The target is small ribosomal subunit protein uS9.

Target sequence: MVAVKKDKINGDALGTGRRKSSVARVRVRPGDGKITVNRKTIADYFVNEQHRKAIAETLEAAGQSDKVDVIVRVNGGGITGQSGAIRMGLARALVSFSEELHDELREGGYLTRDSRMKERKKPGLRGARRATQFSKR

Starting minibinder sequence: DDLEELKAQLRKDLKYWHKKGETPDDNYVMLYDGIYDYNKEMKKAGKPILSREEKRELARELLEEFEAQQ

Computed backbone of the complex, before any changes:
Amino acid sequence: MVAVKKDKINGDALGTGRRKSSVARVRVRPGDGKITVNRKTIADYFVNEQHRKAIAETLEAAGQSDKVDVIVRVNGGGITGQSGAIRMGLARALVSFSEELHDELREGGYLTRDSRMKERKKPGLRGARRATQFSKR
Amino acid sequence: DDLEELKAQLRKDLKYWHKKGETPDDNYVMLYDGIYDYNKEMKKAGKPILSREEKRELARELLEEFEAQQ
């Protein structure tokens, strides 16, 4: 008997990515490396290899390239924005899939976000953008 | 209180995300990521950090607290 409502961590792990006006909703489940975007293969959806590579590299960084299937619904913006949104959503979905993947994805720059934590101040440090104590003026 | 400042900020973040219509499915991951940032800053400052289990527990507690208010 399993509680299945939370983040869908063990079934379809979910993640949302945003880039400019693009929004990508990403699902990750155990599988063999199949990636679909808006019901097309990734190759059919992204003609430009750089966009496909950006998405594949996220999976590779997490060590999941042939271990999960990825299902994406993306809308809005242009193709480059959509590829970026998918990259972010996939990274988040991978962390939902397994929290152990978080540190690698974060250190690799795949969990960088543009608005969630806007300018969170570091506790214990004097304003990250002010070097007041440093500059002894 | 550095930890209380973190909690306060994460509670504000959750309200902001909810107001913007962000899918709730990402909230846990975003909280966990924020706590990861906290640990990096505390480590840099030579202060105590949260263990992996403590990070998971805090993120879950904040999420459950927020959901109970809905």

All structures and effects described here are predictions from a model, and none has been checked by experiment.

The first step makes the change L31D in the starting binder, which serves as the baseline, and the modelled interface deteriorates sharply. Leu31, in the binder's second helix, has no lasting contact with the target, and the Asp31 variant cannot be placed reliably. Lost contacts therefore do not explain the result. The leucine may support the binder's own fold, a job for which a short, charged side chain is poorly suited.

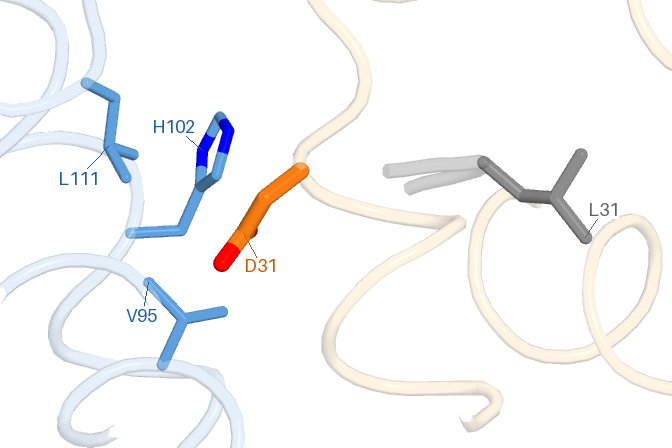
L31D laid onto the baseline pose near target Val95, His102 and Leu111, with the old side chain in gray, the new one in orange and target residues in blue. These views use one predicted model apiece and draw its polar contacts as dashes; the text follows the consensus of the predictions, so the two can differ.

With Y38R/K47E, the modelled interface deteriorates. Neither Tyr38 in the binder's second helix nor Lys47 in the following loop touches the target consistently, and the variant's position is uncertain. One change replaces an aromatic ring with a positive group and the other reverses a charge, but their effects cannot be separated.

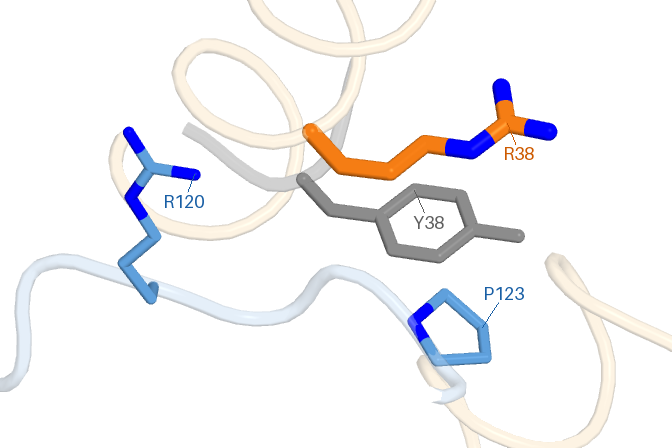
The Y38R change, with target Arg120 and Pro123.

Next comes D26F, in the second helix, and the modelled interface deteriorates. Binder Asp26 rests against target Thr16 and hydrogen-bonds to its backbone, whereas the Phe26 variant finds no dependable pose. A phenyl ring cannot replace that hydrogen bond, and it probably needs more room than is available so close to the target's strand.

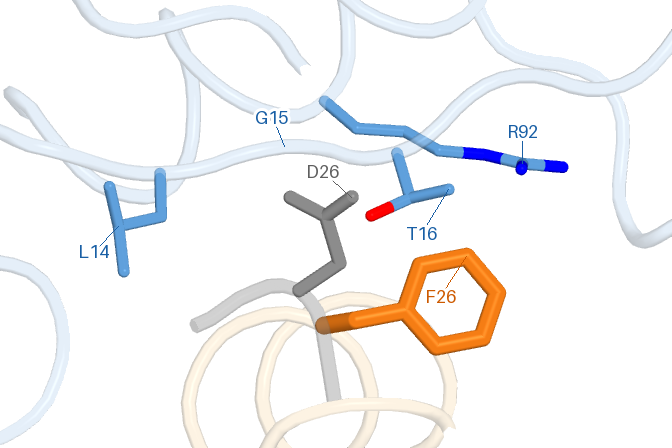
D26F beside target Leu14, Gly15, Thr16 and Arg92.

Y28F leaves the modelled interface about as good as before. Tyr28, on the binder's second helix, lies against target Glu99 and hydrogen-bonds to it. Without the hydroxyl, Phe28 loses the bond but still touches Glu99 and adds target Val4 and Val95. As the binder shifts, its Asp25 takes over the bond to the target's Thr16 backbone from Asp26, its Lys55 pairs with target Asp103, and its Glu22 parts from target Arg18. Gains and losses appear to cancel, and the change is not kept.

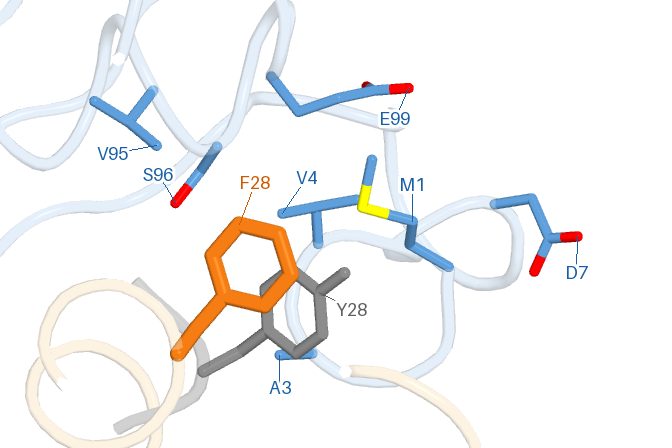
Y28F among target residues including Val4, Val95 and Glu99.

The step D2W also makes little difference to the quality of the modelled interface. At the start of the binder's first helix, neither aspartate nor tryptophan holds a steady contact with the target. The pose moves, and binder Glu22 trades its salt bridge with target Arg18 for one with Arg113. A large hydrophobic ring seems to add nothing without a surface to rest on, and the baseline stays.

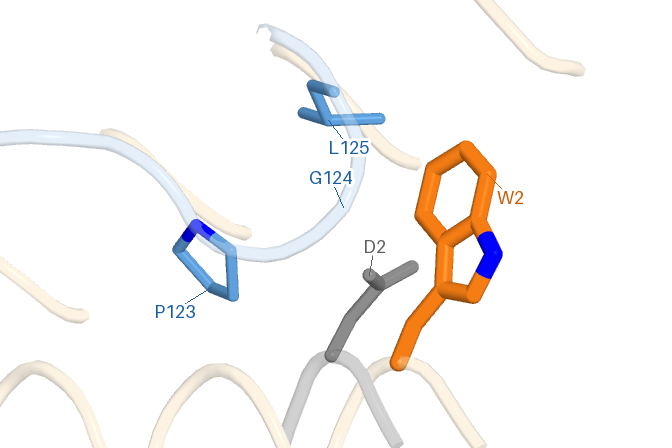
D2W, shown with target Pro123, Gly124 and Leu125.

Under D33M, the modelled interface deteriorates. Asp33, midway along the binder's second helix, hydrogen-bonds to target His102, lies against Arg106 and forms salt bridges with Arg106 and Arg113. With methionine there, no reliable arrangement emerges. A longer, uncharged side chain is probably a poor match for this polar, positive patch.

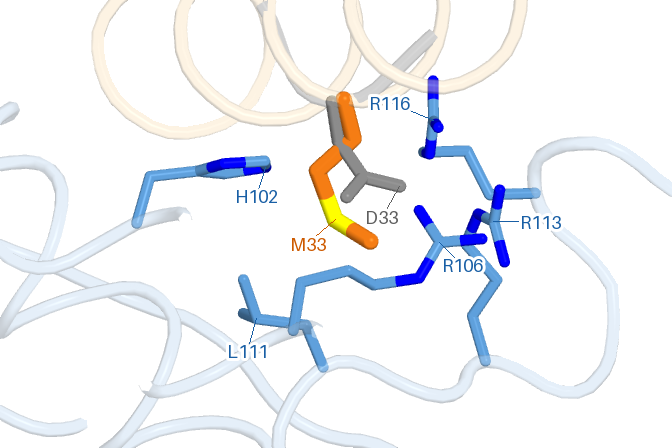
D33M laid onto the baseline pose, with target His102, Arg106 and Arg113.

D33N changes the same position, and again the modelled interface deteriorates. Asparagine is close to aspartate in size and can still make hydrogen bonds, but it cannot form the salt bridges to target Arg106 and Arg113. The variant's placement is uncertain, which suggests that shape and polarity are not enough here without the negative charge.

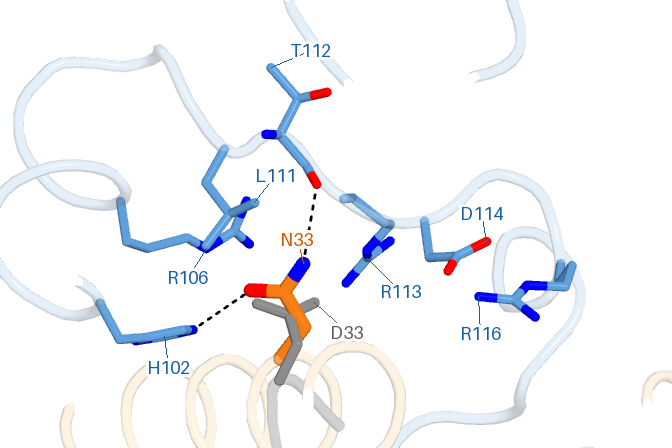
D33N with nearby target residues, including His102, Arg106 and Arg113.

After E22I, the modelled interface holds level. Glu22, in the loop before the binder's second helix, forms a salt bridge with target Arg18. In a shifted pose, Ile22 instead leans on target Met117. The hydrophobic contact seems to compensate for the lost charge pair without surpassing it, and the baseline keeps its glutamate.

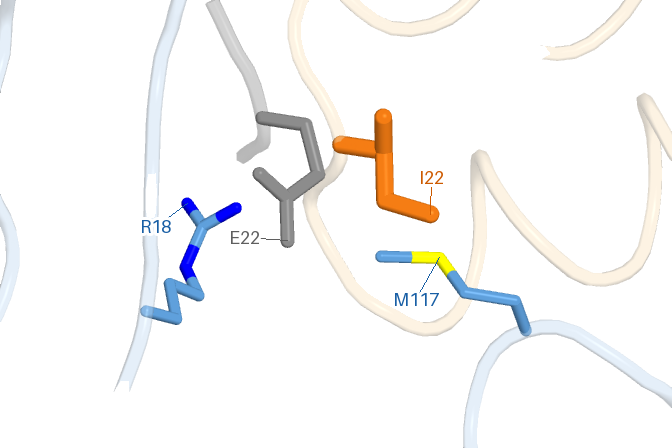
E22I, with target Arg18 and Met117.

R56H, in the third helix, has no clear net effect on the modelled interface. Binder Arg56 touches target Glu99 and forms a salt bridge with it, while His56 keeps the contact through a hydrogen bond. The binder also moves, bringing its Glu5 against target Gly124 and its Met42 against target Leu125. A polar partner for Glu99 may thus serve about as well as a charged one, though the other new contacts could be helping. Arg56 is retained.

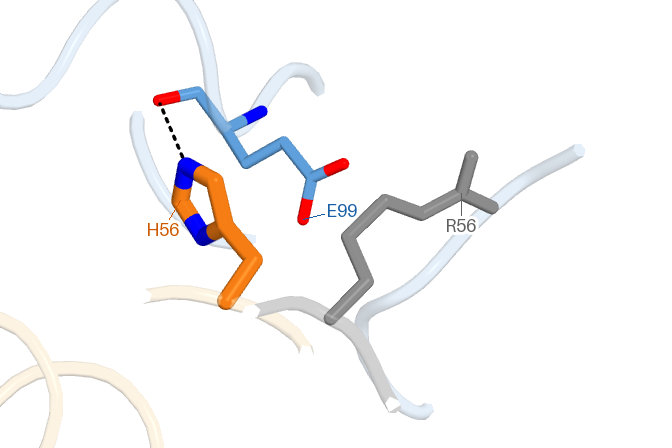
R56H next to target Glu99.

When D2E/Y28F is tried, the modelled interface neither improves nor deteriorates appreciably. Binder position 2 still has no regular partner. Phe28 gives up the hydrogen bond to target Glu99 and sits against target Ala3, Val4, Val95 and Glu99. The pose shifts with the same exchanges seen for Y28F alone, and the backbone of binder Asp33 gains a hydrogen bond to target His102. Rearranged contacts do not necessarily make a better interface, and neither change is adopted at this step.

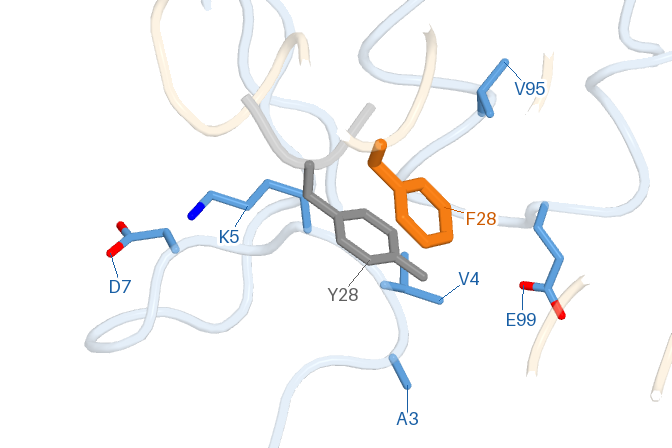
The Y28F change, with target Ala3, Val4, Val95 and Glu99 among its neighbours.

The pair L6Y/D33E makes the modelled interface deteriorate. Leu6, in the binder's first helix, has no stable contact with the target, whereas Asp33 engages target His102, Arg106 and Arg113. The variant has no trustworthy pose. Position 33 is the natural suspect, but a bulkier residue at position 6 might also disturb the fold, and this step cannot tell the two apart.

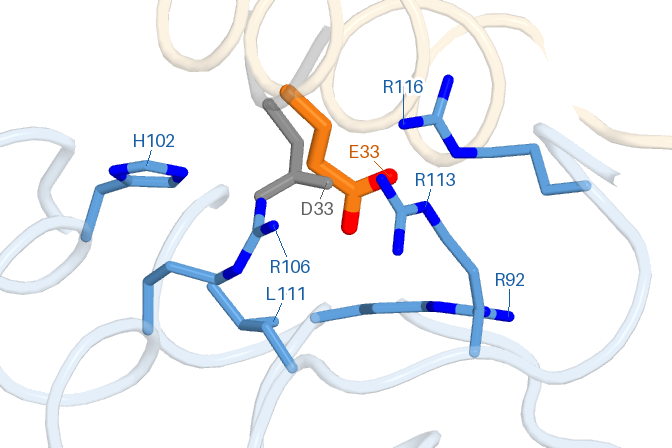
The D33E change laid onto the baseline pose, near target His102, Arg106 and Arg113.

With D33E alone, the modelled interface deteriorates as well, so this change is harmful without L6Y. Glutamate keeps the charge but carries it one methylene farther from the helix, and the binder no longer settles convincingly. Together with D33N, this suggests that target His102, Arg106 and Arg113 favor both the charge and the short reach of aspartate.

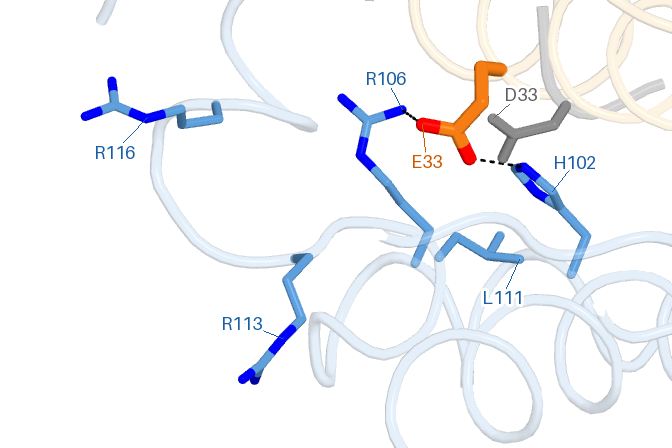
D33E with target His102, Arg106, Leu111, Arg113 and Arg116.

Y38L yields a modelled interface on a par with the baseline. Neither side chain at this second-helix position makes a persistent contact with the target. In the shifted pose, binder Asp13 forms a salt bridge with target Arg120, while binder Glu22 touches target Arg116 and binder Thr23 makes a backbone hydrogen bond to it. These additions bring no clear benefit, and Tyr38 stays.

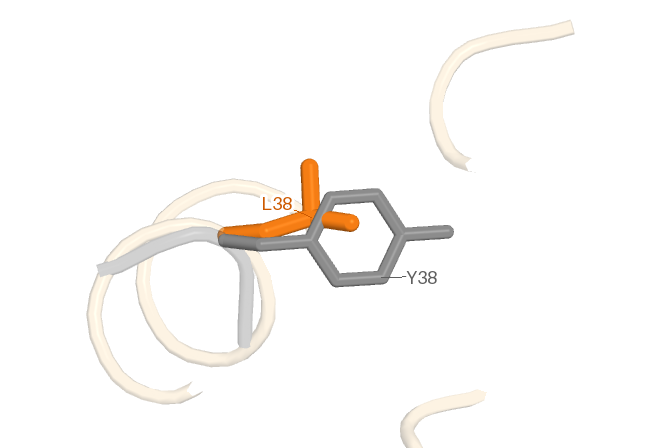
Y38L, with the old binder laid onto the new pose and no target residue close enough to be drawn.

D26L follows, and the modelled interface deteriorates severely. Leucine branches much as aspartate does, but its side chain cannot make the hydrogen bond from binder Asp26 to the backbone of target Thr16. As with phenylalanine, the complex becomes poorly defined. A likely lesson is that a backbone group at an interface needs a polar partner, which hydrophobic bulk cannot supply.

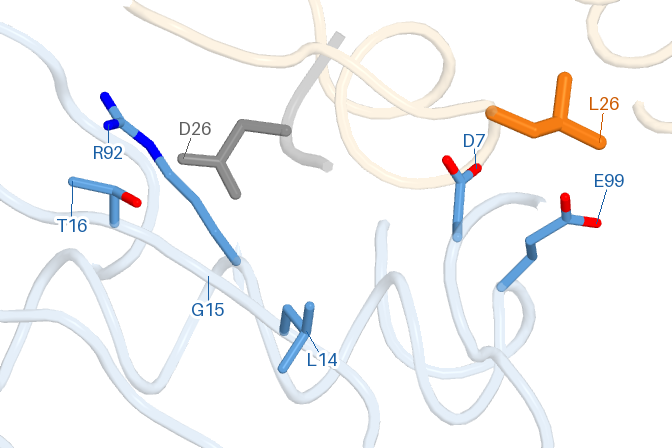
D26L laid onto the baseline pose, with target Leu14, Gly15, Thr16 and Arg92.

A large deterioration of the modelled interface accompanies D33W. Tryptophan removes the charge that pairs with target Arg106 and Arg113 and puts a big, rigid ring where aspartate bonds to target His102. The variant cannot be positioned with confidence. Added crowding may explain why it fares worse than methionine, asparagine or glutamate at this site.

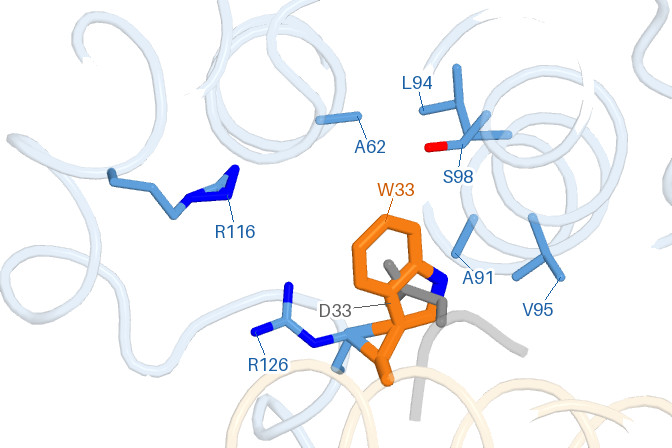
D33W with target residues including Ala91, Leu94, Val95 and Ser98.

With D2E/M30N, the modelled interface improves greatly, and both changes enter the baseline. The pose shifts, but the direct contacts do not explain the gain. Binder position 2 remains without a steady partner, and Asn30 in the second helix only grazes target Arg92, as Met30 does. A small polar amide may suit the surroundings of that arginine better than methionine, letting the helix settle differently. D2E brings no gain alongside Y28F, but M30N is never tried alone, so the credit belongs to the pair.

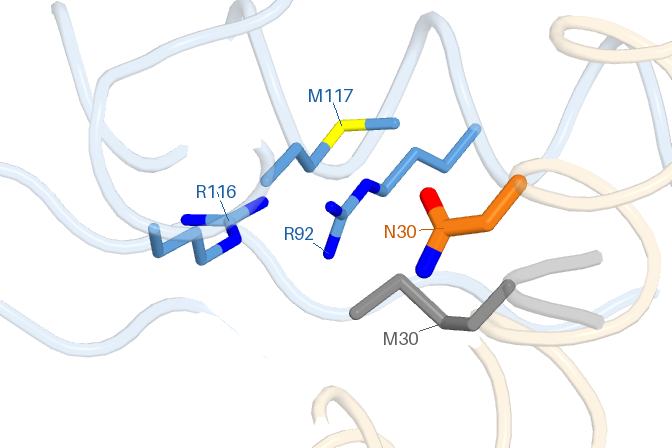
The M30N change, with target Arg92, Arg116 and Met117.

D26E, made on this new baseline, causes the modelled interface to deteriorate steeply. Binder Asp26 now hydrogen-bonds to both the backbone and the side chain of target Thr16, fits against Thr16 and Arg92, and forms a salt bridge with Arg92. The Glu26 variant has no dependable pose despite carrying the same charge. Its extra length probably prevents the carboxylate from meeting these partners together.

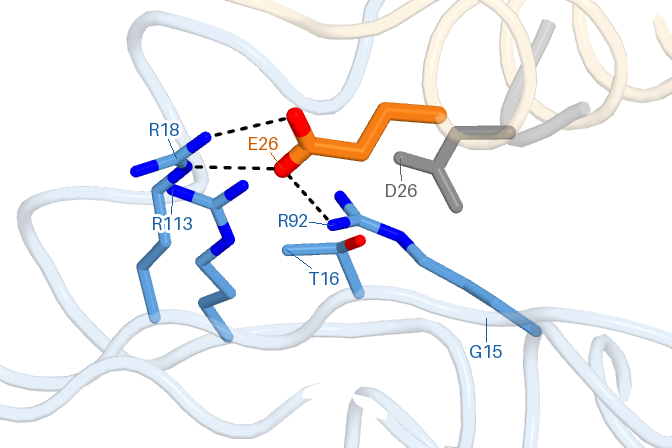
D26E near target Gly15, Thr16, Arg18, Arg92 and Arg113.

In the step T23D, the modelled interface deteriorates. Thr23, in the loop before the binder's second helix, only brushes target Thr16. Asp23 rests on that residue, hydrogen-bonds to it and forms a salt bridge with target Arg25. The binder shifts, however, and although its Val29 gains contact with target Ser96, its Glu22 loses a salt bridge to target Arg92 and its Asp26 no longer packs against that arginine. The losses around Arg92 may outweigh the local gains, so a change is best judged across the whole interface. Thr23 stays.

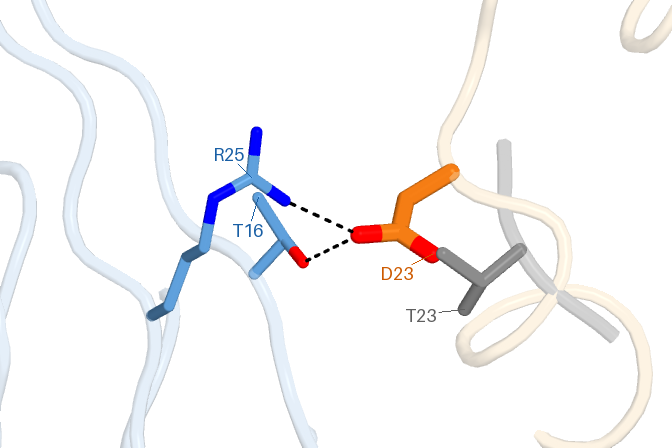
T23D, with the old binder laid onto the new pose beside target Thr16 and Arg25.

With R60E, the modelled interface improves, and the change is carried forward. Neither arginine nor glutamate at this third-helix position contacts the target steadily, so the effect appears indirect. In the shifted pose, binder Arg52 lies against target Glu99, binder Tyr28 loses its packing and hydrogen bond there, and binder Asp25 approaches the like-charged target Asp7. These mixed contacts do not account for the gain, though the charge reversal may influence how the third helix and its arginines sit.

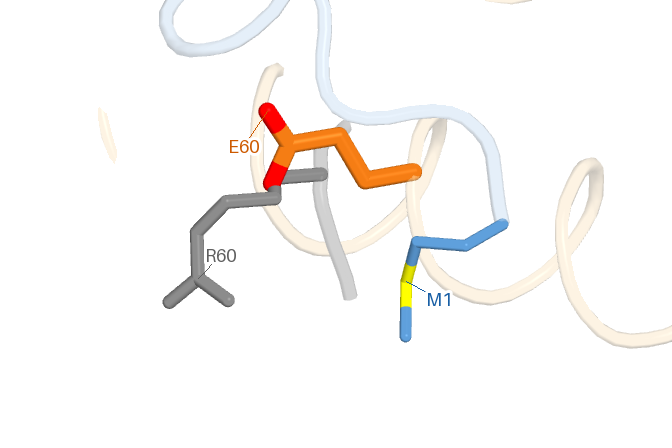
R60E, shown with target Met1.

The best design overall is D2E/M30N/R60E, whose modelled interface is confidently predicted and greatly improved over the start.

Final sequence: DELEELKAQLRKDLKYWHKKGETPDDNYVNLYDGIYDYNKEMKKAGKPILSREEKRELAEELLEEFEAQQ

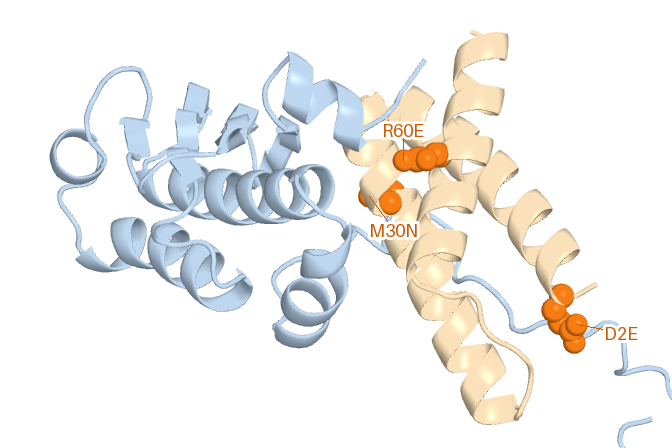
The whole final complex, with the target in pale blue, the binder in pale orange and the side chains changed by D2E/M30N/R60E as orange spheres.

The predictions favor a binder whose second helix presents short acidic side chains at positions 26 and 33. Asp26 engages target Thr16 and Arg92, and Asp33 engages target His102, Arg106 and Arg113. Between them, binder Val29 supplies compact hydrophobic packing against target Arg92 and Val95, and the small polar Asn30 hydrogen-bonds to Arg92 in the final model. Farther along, the binder's aromatic Tyr32 and Tyr36 cover the target helix around His102, its Asp37 pairs with target Arg106, and its Lys40 pairs with target Glu107. These residues, like Val29, are never varied, so their value is inferred from contacts alone.

At the edges, binder Tyr16 and Lys20 rest on target Met117, binder Glu22 pairs with target Arg18 and Arg92, and binder Arg52 and Arg56 meet the acidic target Glu99. The periphery seems more forgiving, since Ile22, Phe28 and His56 are each tolerated in the starting binder. Away from direct contact, the predictions favor leucine at binder position 31 and glutamate at 60. They argue against burdening position 31 with an acid, against gaining loop contacts at the expense of target Arg92, and most consistently against replacing binder Asp26 or Asp33, even with a residue as similar as glutamate.